Our target is an RNA-binding protein from Eubacteriales, or possibly one domain of it: MKHEFYLKTDFIKLGQLLKAAGITDSGALAKEWIRQGSVTVGGQEETRPGRKIYPGDIIFVDGQEMEEIYVFKGTETEVFSEL

Our starting binder is a nanobody, numbered sequentially along its chain: EVQLVESGGGLVQPGGSLRLSCAASGVTFGYYVLGWFRQAPGKGREFVATHTEYDGKPRTNYADSVKGRFTISRDNAGNSVYLQMNSLRAEDTAVYYCLFFGQYDNPGYPPDIYWGQGTQVTVSS

Modelled complex:
């Protein structure tokens, strides 16, 4: 399943990303998936929940099913700019 | 509008080489990712390689399975991205898709992920 995550800060830690993107609502499960090697960042296995994720990063998570996260640079708000 | 057209696929023997091309049009973002994914029959999409352009700091990323054998490059004059594939193996058989996704700074244009139609690569003796 494809997820588009809009990053409003400079970065987000990988463990926080999995929760914020809705991959899991359990921080413990997110950390477990990362530590057991079920997560890649840019096609490379990442086992550190504290890995910094930046705009342009692509994350694959092999949890209950394969999930993909595409990280976009977000604006401060989704509101309401007309032009 | 971003449009992506892949070419360069084909049938090749193990150990051989192919060069894939992706012609991109409508790419005007100040920041973007151009890259390649692949999908073998009955499997999910697999990350292959990306070229990321952000604040003049290009980055390349390669999947562990292709690192050292595949090289991504960009022709900024032709708005094309290439994947040079060397030392091909049977496990590289897949449809290869060009990918573009970019930051957009205009709130009237939501960011999106663009895919080409794919080009078949078959590695078989």

Every structure and effect we discuss comes from computational prediction of the interface, and none is measured.

We begin with F to S at position 29 of the binder, in CDR1, where the phenylalanine makes no lasting contact with the target. The modeled complex suggests that this mutation tightens binding. The serine makes no lasting contact either, so the contacts don't explain the gain. This mutant becomes our baseline, the design we build on and compare against.

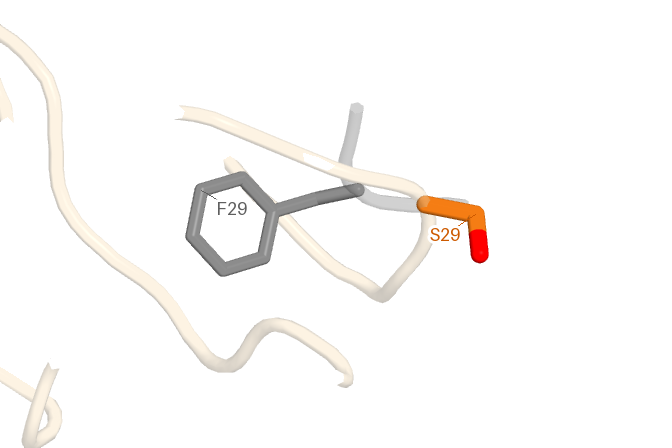
F to S at position 29, with no target residue near enough to draw; close-ups show the old side chain in gray, the new in orange and target residues in blue. Dashes in these pictures mark polar contacts in a single prediction; the text goes by what most predictions agree on, which may be fewer bonds.

Now take F to L at position 101, in CDR3. This phenylalanine rests against the target's G56, I58, Y70 and F72. Relative to the baseline, the mutation makes the predicted interaction weaker. Leucine keeps Y70 and F72 but lets go of G56 and I58. Elsewhere, the binder's I113 leaves the target's K2, its R45 comes near that like-charged lysine, and its D112 moves away from the target's like-charged E4. The smaller side chain probably covers this hydrophobic patch less fully, though the surrounding shifts may matter too. We keep F101.

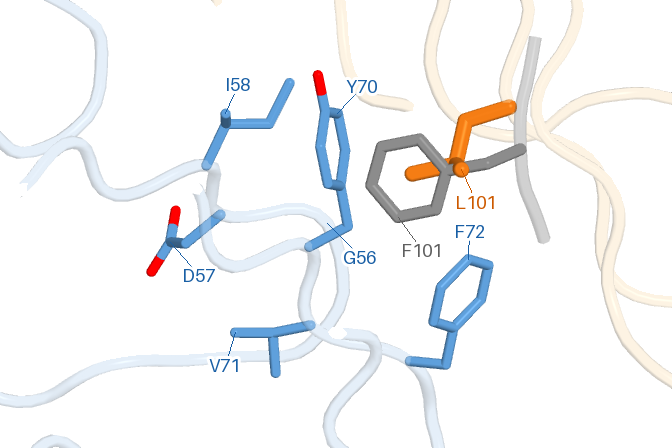
F to L at position 101, beside target G56, I58, Y70 and F72.

Next is F to P at position 101, replacing the same ring on the same patch. The resulting mutant is predicted to be a far looser binder than the baseline. It has no reliable placement on the target, so we cannot read new contacts. Proline plausibly both falls short of the patch and constrains the backbone.

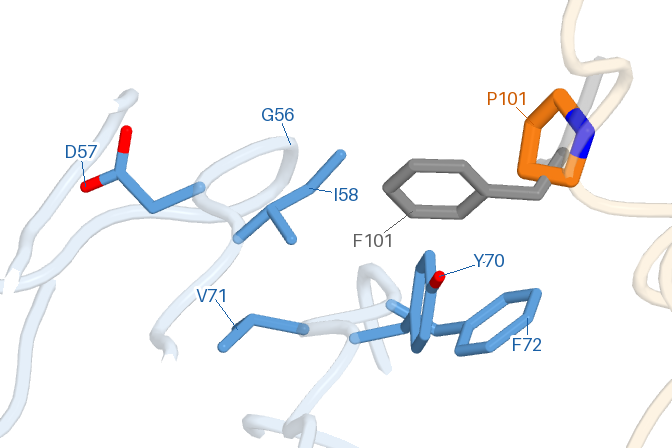
F to P at position 101, overlaid on the earlier pose, with target G56, I58, Y70 and F72.

Farther along CDR3, consider I to A at position 113. The isoleucine lies against the target's K2, E4, Y70 and F72. This mutant's predicted grip loosens sharply, and again no dependable pose emerges. A lone methyl group presumably cannot replace the bulk that covered those aromatic rings.

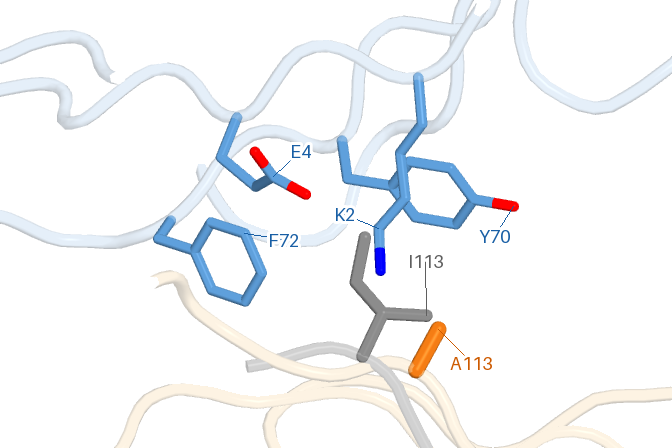
I to A at position 113, with target K2, E4, Y70 and F72.

In CDR2, we try Y to R at position 54, where the binder's tyrosine touches the target's P55 and K73. Next to the baseline, this mutant is expected to bind far worse. The arginine lies instead against the target's own Y54, and the binder's Y62 loses its backbone hydrogen bond to target Q44. A ring likely suits the proline surface better, and a positive charge may be unwelcome near K73.

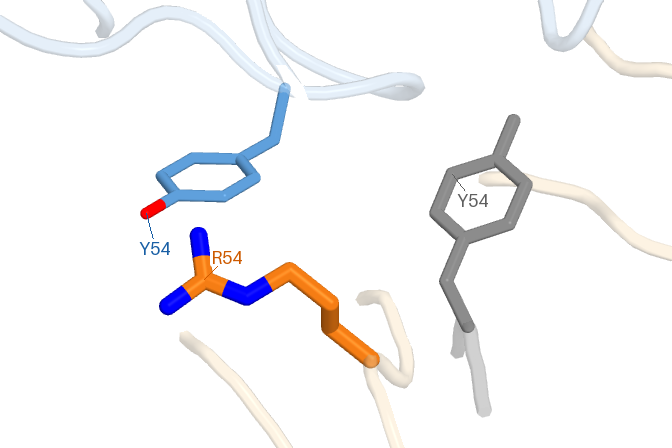
Y to R at binder position 54, with the old binder overlaid on the new pose and the target's Y54 drawn.

Then comes R to Y at position 59, also in CDR2. The arginine forms a salt bridge with the target's D57 and a hydrogen bond to the backbone of P55. The computed consequence for complex formation is a large loss. Tyrosine finds no stable partner, although the binder's Y31 picks up a hydrogen bond to the P55 backbone. That apparently cannot make up for the missing charge pair.

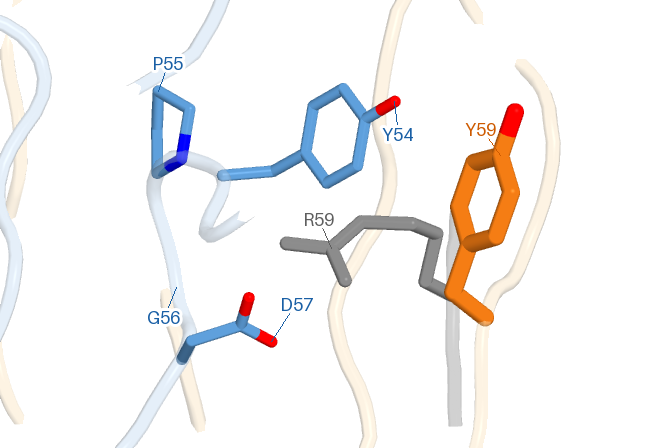
R to Y at position 59, with target Y54, P55, G56 and D57.

Back in CDR3, we have P to E at position 111. In this baseline, the proline sits against the target's F72 and F80. The model suggests that the mutation greatly loosens binding. Glutamate retains F72 and loses F80. In this particular pose, a charged side chain may be a poor substitute for proline against aromatic rings. The baseline stands.

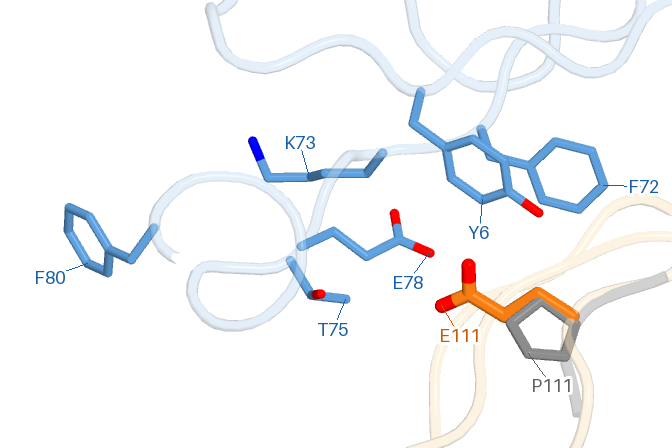
P to E at position 111, near target Y6, F72 and F80.

Consider R to N at position 59, again replacing the partner of target D57 and P55. Relative to the baseline, this makes the predicted interaction much weaker. Asparagine holds no consistent contact. The binder's F47 gains target F60, but its Y54 loses K73, and its Y62 and D64 both lose Q44. With an aromatic and a small polar replacement each faring badly, we can infer that arginine's charge and reach matter here.

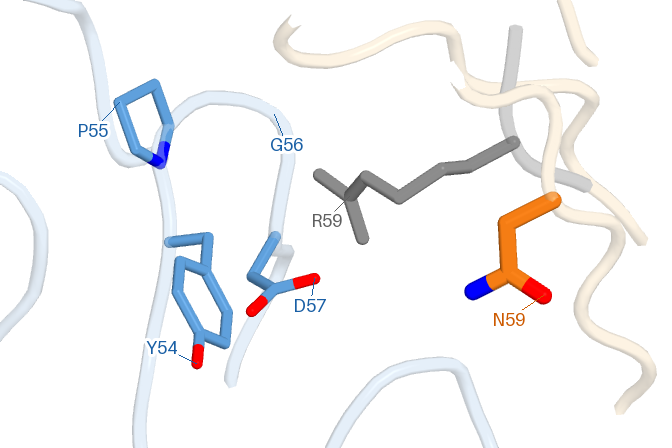
R to N at position 59, with target Y54, P55, G56 and D57.

We turn to Q to N at position 103, in CDR3, where glutamine hydrogen-bonds to the backbone of the target's K73. The mutant is predicted to be about as tight a binder as the baseline. Asparagine preserves that bond and also leans on K73, so the shorter amide seems to do much the same job. We stay with the baseline.

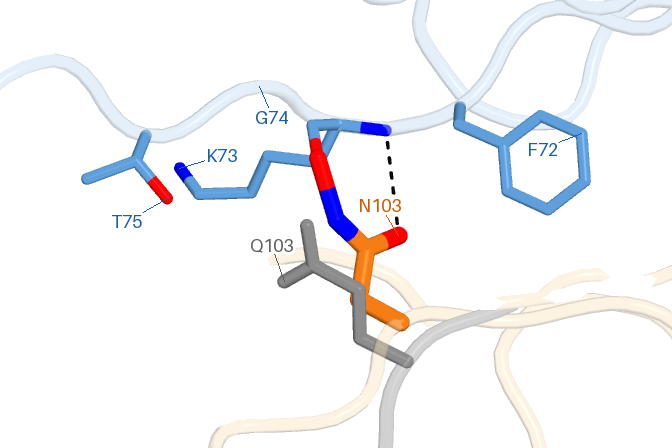
Q to N at position 103, with target F72, K73, G74 and T75.

Now try Q to I at position 103, replacing that same hydrogen-bonding glutamine. The modeled grip on the target tightens. Isoleucine nestles against the target's P55, G56, F72 and K73, and bonds to K73 backbone to backbone. Elsewhere, the binder's D64 gains a hydrogen bond to the backbone of target E45. The likely advantage is that a branched hydrocarbon adds nonpolar packing while the main chain supplies the hydrogen bond. The baseline now carries S29 and I103.

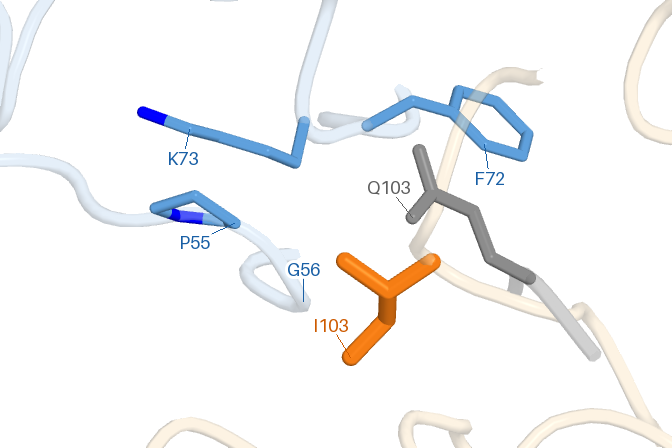
Q to I at position 103, with the old binder overlaid on the new pose and target P55, G56, F72 and K73.

On this background we revisit F to L at position 101, where the ring still touches target G56, I58, Y70 and F72. The mutant is expected to bind about as well as the baseline. Leucine again keeps only Y70 and F72, but the earlier shifts around K2 do not recur. Perhaps the binder's I103, which also covers G56, makes a smaller hydrophobic residue tolerable. With nothing gained, F101 stays.

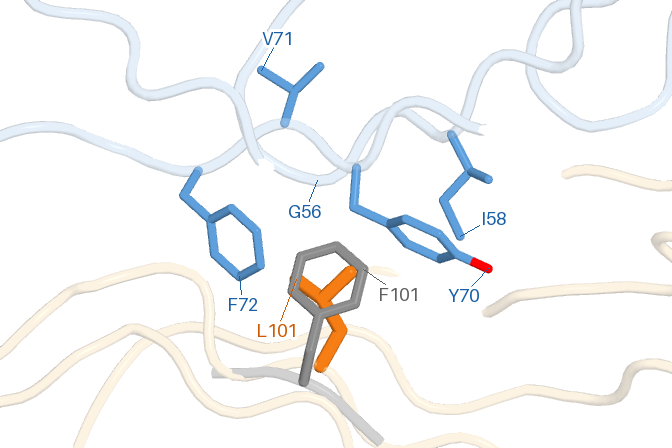
F to L at position 101, with target G56, I58, Y70, V71 and F72.

Next is D to F at position 105, in CDR3. The aspartate touches the target's Y6 and G74 and shares a backbone hydrogen bond with K73. For complex formation, the prediction is little difference. Phenylalanine keeps only Y6, which suggests that the other contacts are dispensable or that better packing offsets their loss. We leave this mutation behind.

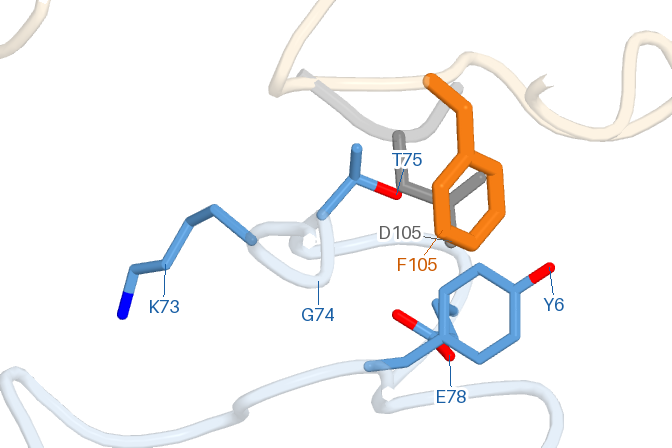
D to F at position 105, with target Y6, K73, G74 and T75.

In CDR1, take V to T at position 33, where valine lies against the target's G56. The modeled complex suggests essentially unchanged binding. Threonine, similar in shape, hydrogen-bonds to the G56 backbone instead. It looks like an even trade of packing for a polar contact, and we keep valine.

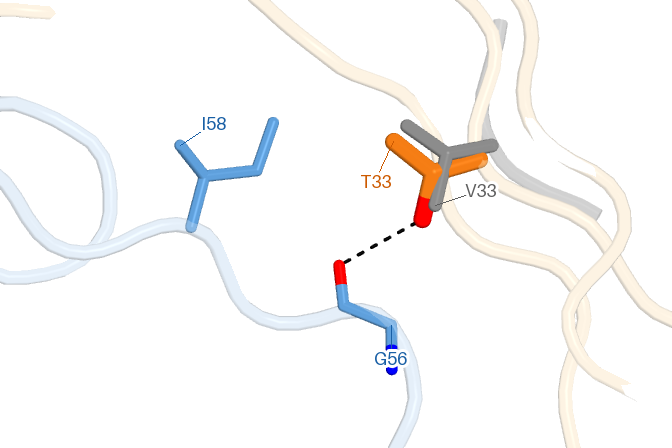
V to T at position 33, with target G56 and I58.

Now comes D to L at position 105, replacing the aspartate that meets target Y6, G74 and K73. Relative to the baseline, the predicted interaction is neither appreciably stronger nor weaker. Leucine holds only Y6, while the binder's P111 gains contact with target E4. Acidic, aromatic and aliphatic residues all fare alike, so this position appears permissive. D105 stays.

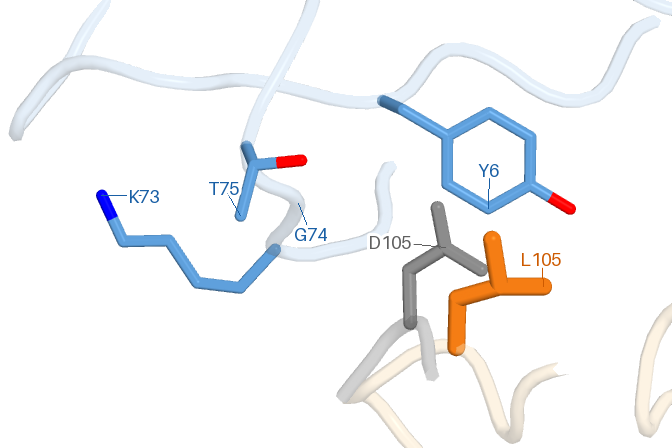
D to L at position 105, with target Y6, K73, G74 and T75.

Next door is Y to W at position 104, where tyrosine only grazes the target's K73. This mutant is computed to bind about as tightly as the baseline. Tryptophan also just brushes K73, and the binder's F101 adds a contact with target V71. The larger ring seems to find little extra surface, so we retain tyrosine.

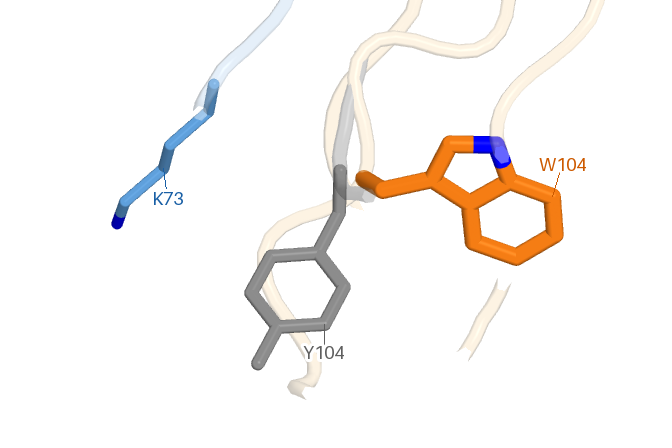
Y to W at position 104, beside target K73.

We return to the ring on target G56, I58, Y70 and F72, with F to R at position 101. The predicted grip loosens greatly, and the model cannot place the binder with confidence. Burying a positive charge on this hydrophobic patch is probably costly.

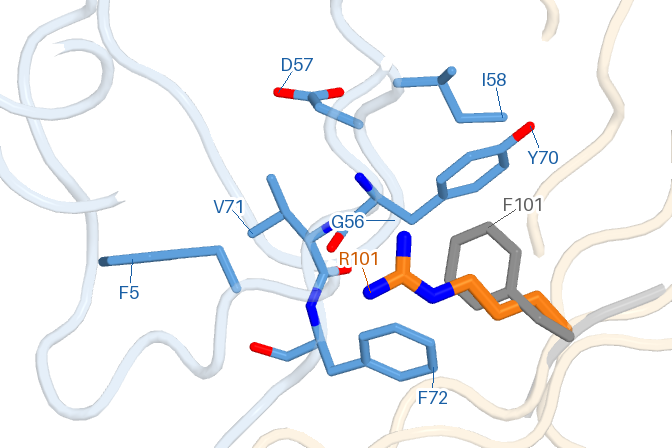
F to R at position 101, overlaid on the earlier pose, with target G56, I58, Y70 and F72.

What about F to E at position 101, giving up those same contacts of the ring? Next to the baseline, this mutant is expected to bind far worse, and it too lacks a trustworthy pose. Neither sign of charge is tolerated, which points to a need for nonpolar bulk.

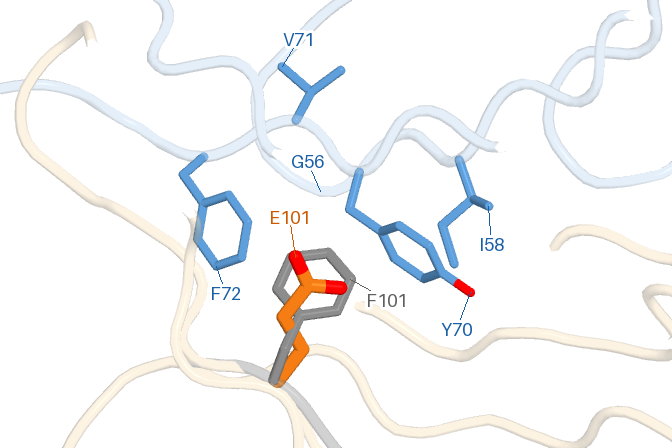
F to E at position 101, overlaid on the earlier pose, with target G56, I58, Y70 and F72.

We also revisit P to E at position 111. In the current baseline, the proline touches the target's Y6 and F72. The computed consequence for complex formation is a gain. Glutamate has no persistent target contact, so its contacts don't explain the improvement. The same mutation was predicted to be very damaging before I103 arrived, when it lay against F72. Perhaps the loop now lets the charge stay in water. We carry it forward.

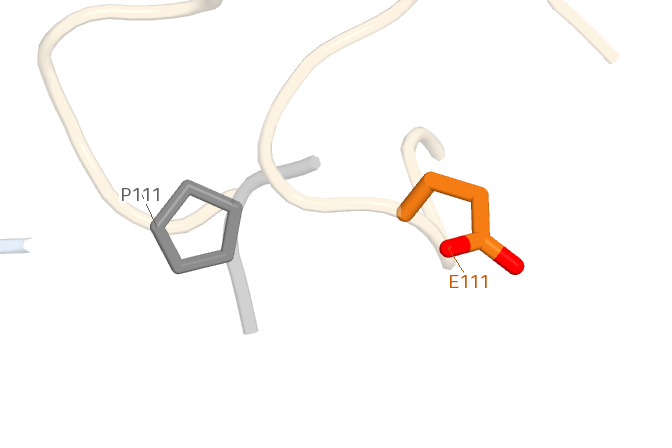
P to E at position 111, with the old binder overlaid on the new pose and no target residue near enough to draw.

That gives us the best design overall, with S29, I103 and E111, predicted to bind far better than the start and with a confidently modeled interface: EVQLVESGGGLVQPGGSLRLSCAASGVTSGYYVLGWFRQAPGKGREFVATHTEYDGKPRTNYADSVKGRFTISRDNAGNSVYLQMNSLRAEDTAVYYCLFFGIYDNPGYPEDIYWGQGTQVTVSS

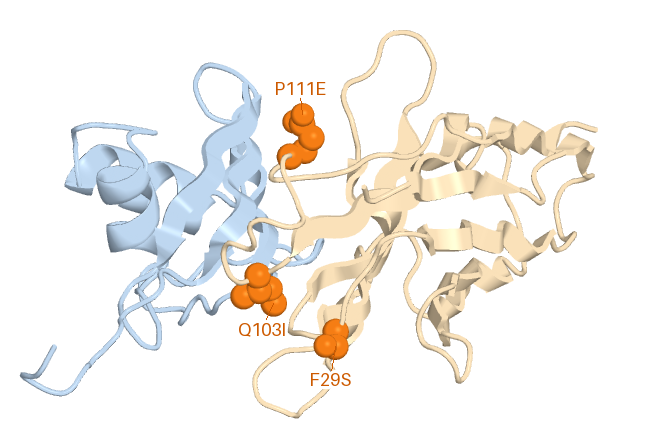
The whole final complex, with the target in pale blue, the binder in pale orange and the side chains changed from the start as orange spheres.

So what does this target want? The predictions favor hydrophobic cover for its strand residues I58, Y70 and F72. On the binder, that means phenylalanine at 101, with leucine tolerated in one background, and a bulky nonpolar residue such as isoleucine at 113. At 103 they favor isoleucine over an amide, filling the space by target P55, G56 and K73 while the backbone bonds to K73. They also favor arginine at 59, paired with target D57, and tyrosine at 54 against target P55.

The binder's framework contributes as well, though no mutant tests it. F37 and F47 extend the hydrophobic cover, R45 pairs with target E68, and residues 61 to 64 meet the target's loop from G42 to E45.

The predictions argue against charge or proline at binder position 101, alanine at 113, arginine at 54, and giving up the salt bridge at 59. Positions 33, 104 and 105 accept the substitutions tried without benefiting. Serine at 29 and glutamate at 111 are favored without steadily touching the target, and the glutamate only once I103 is present, so a mutation is worth reassessing when its neighbors change.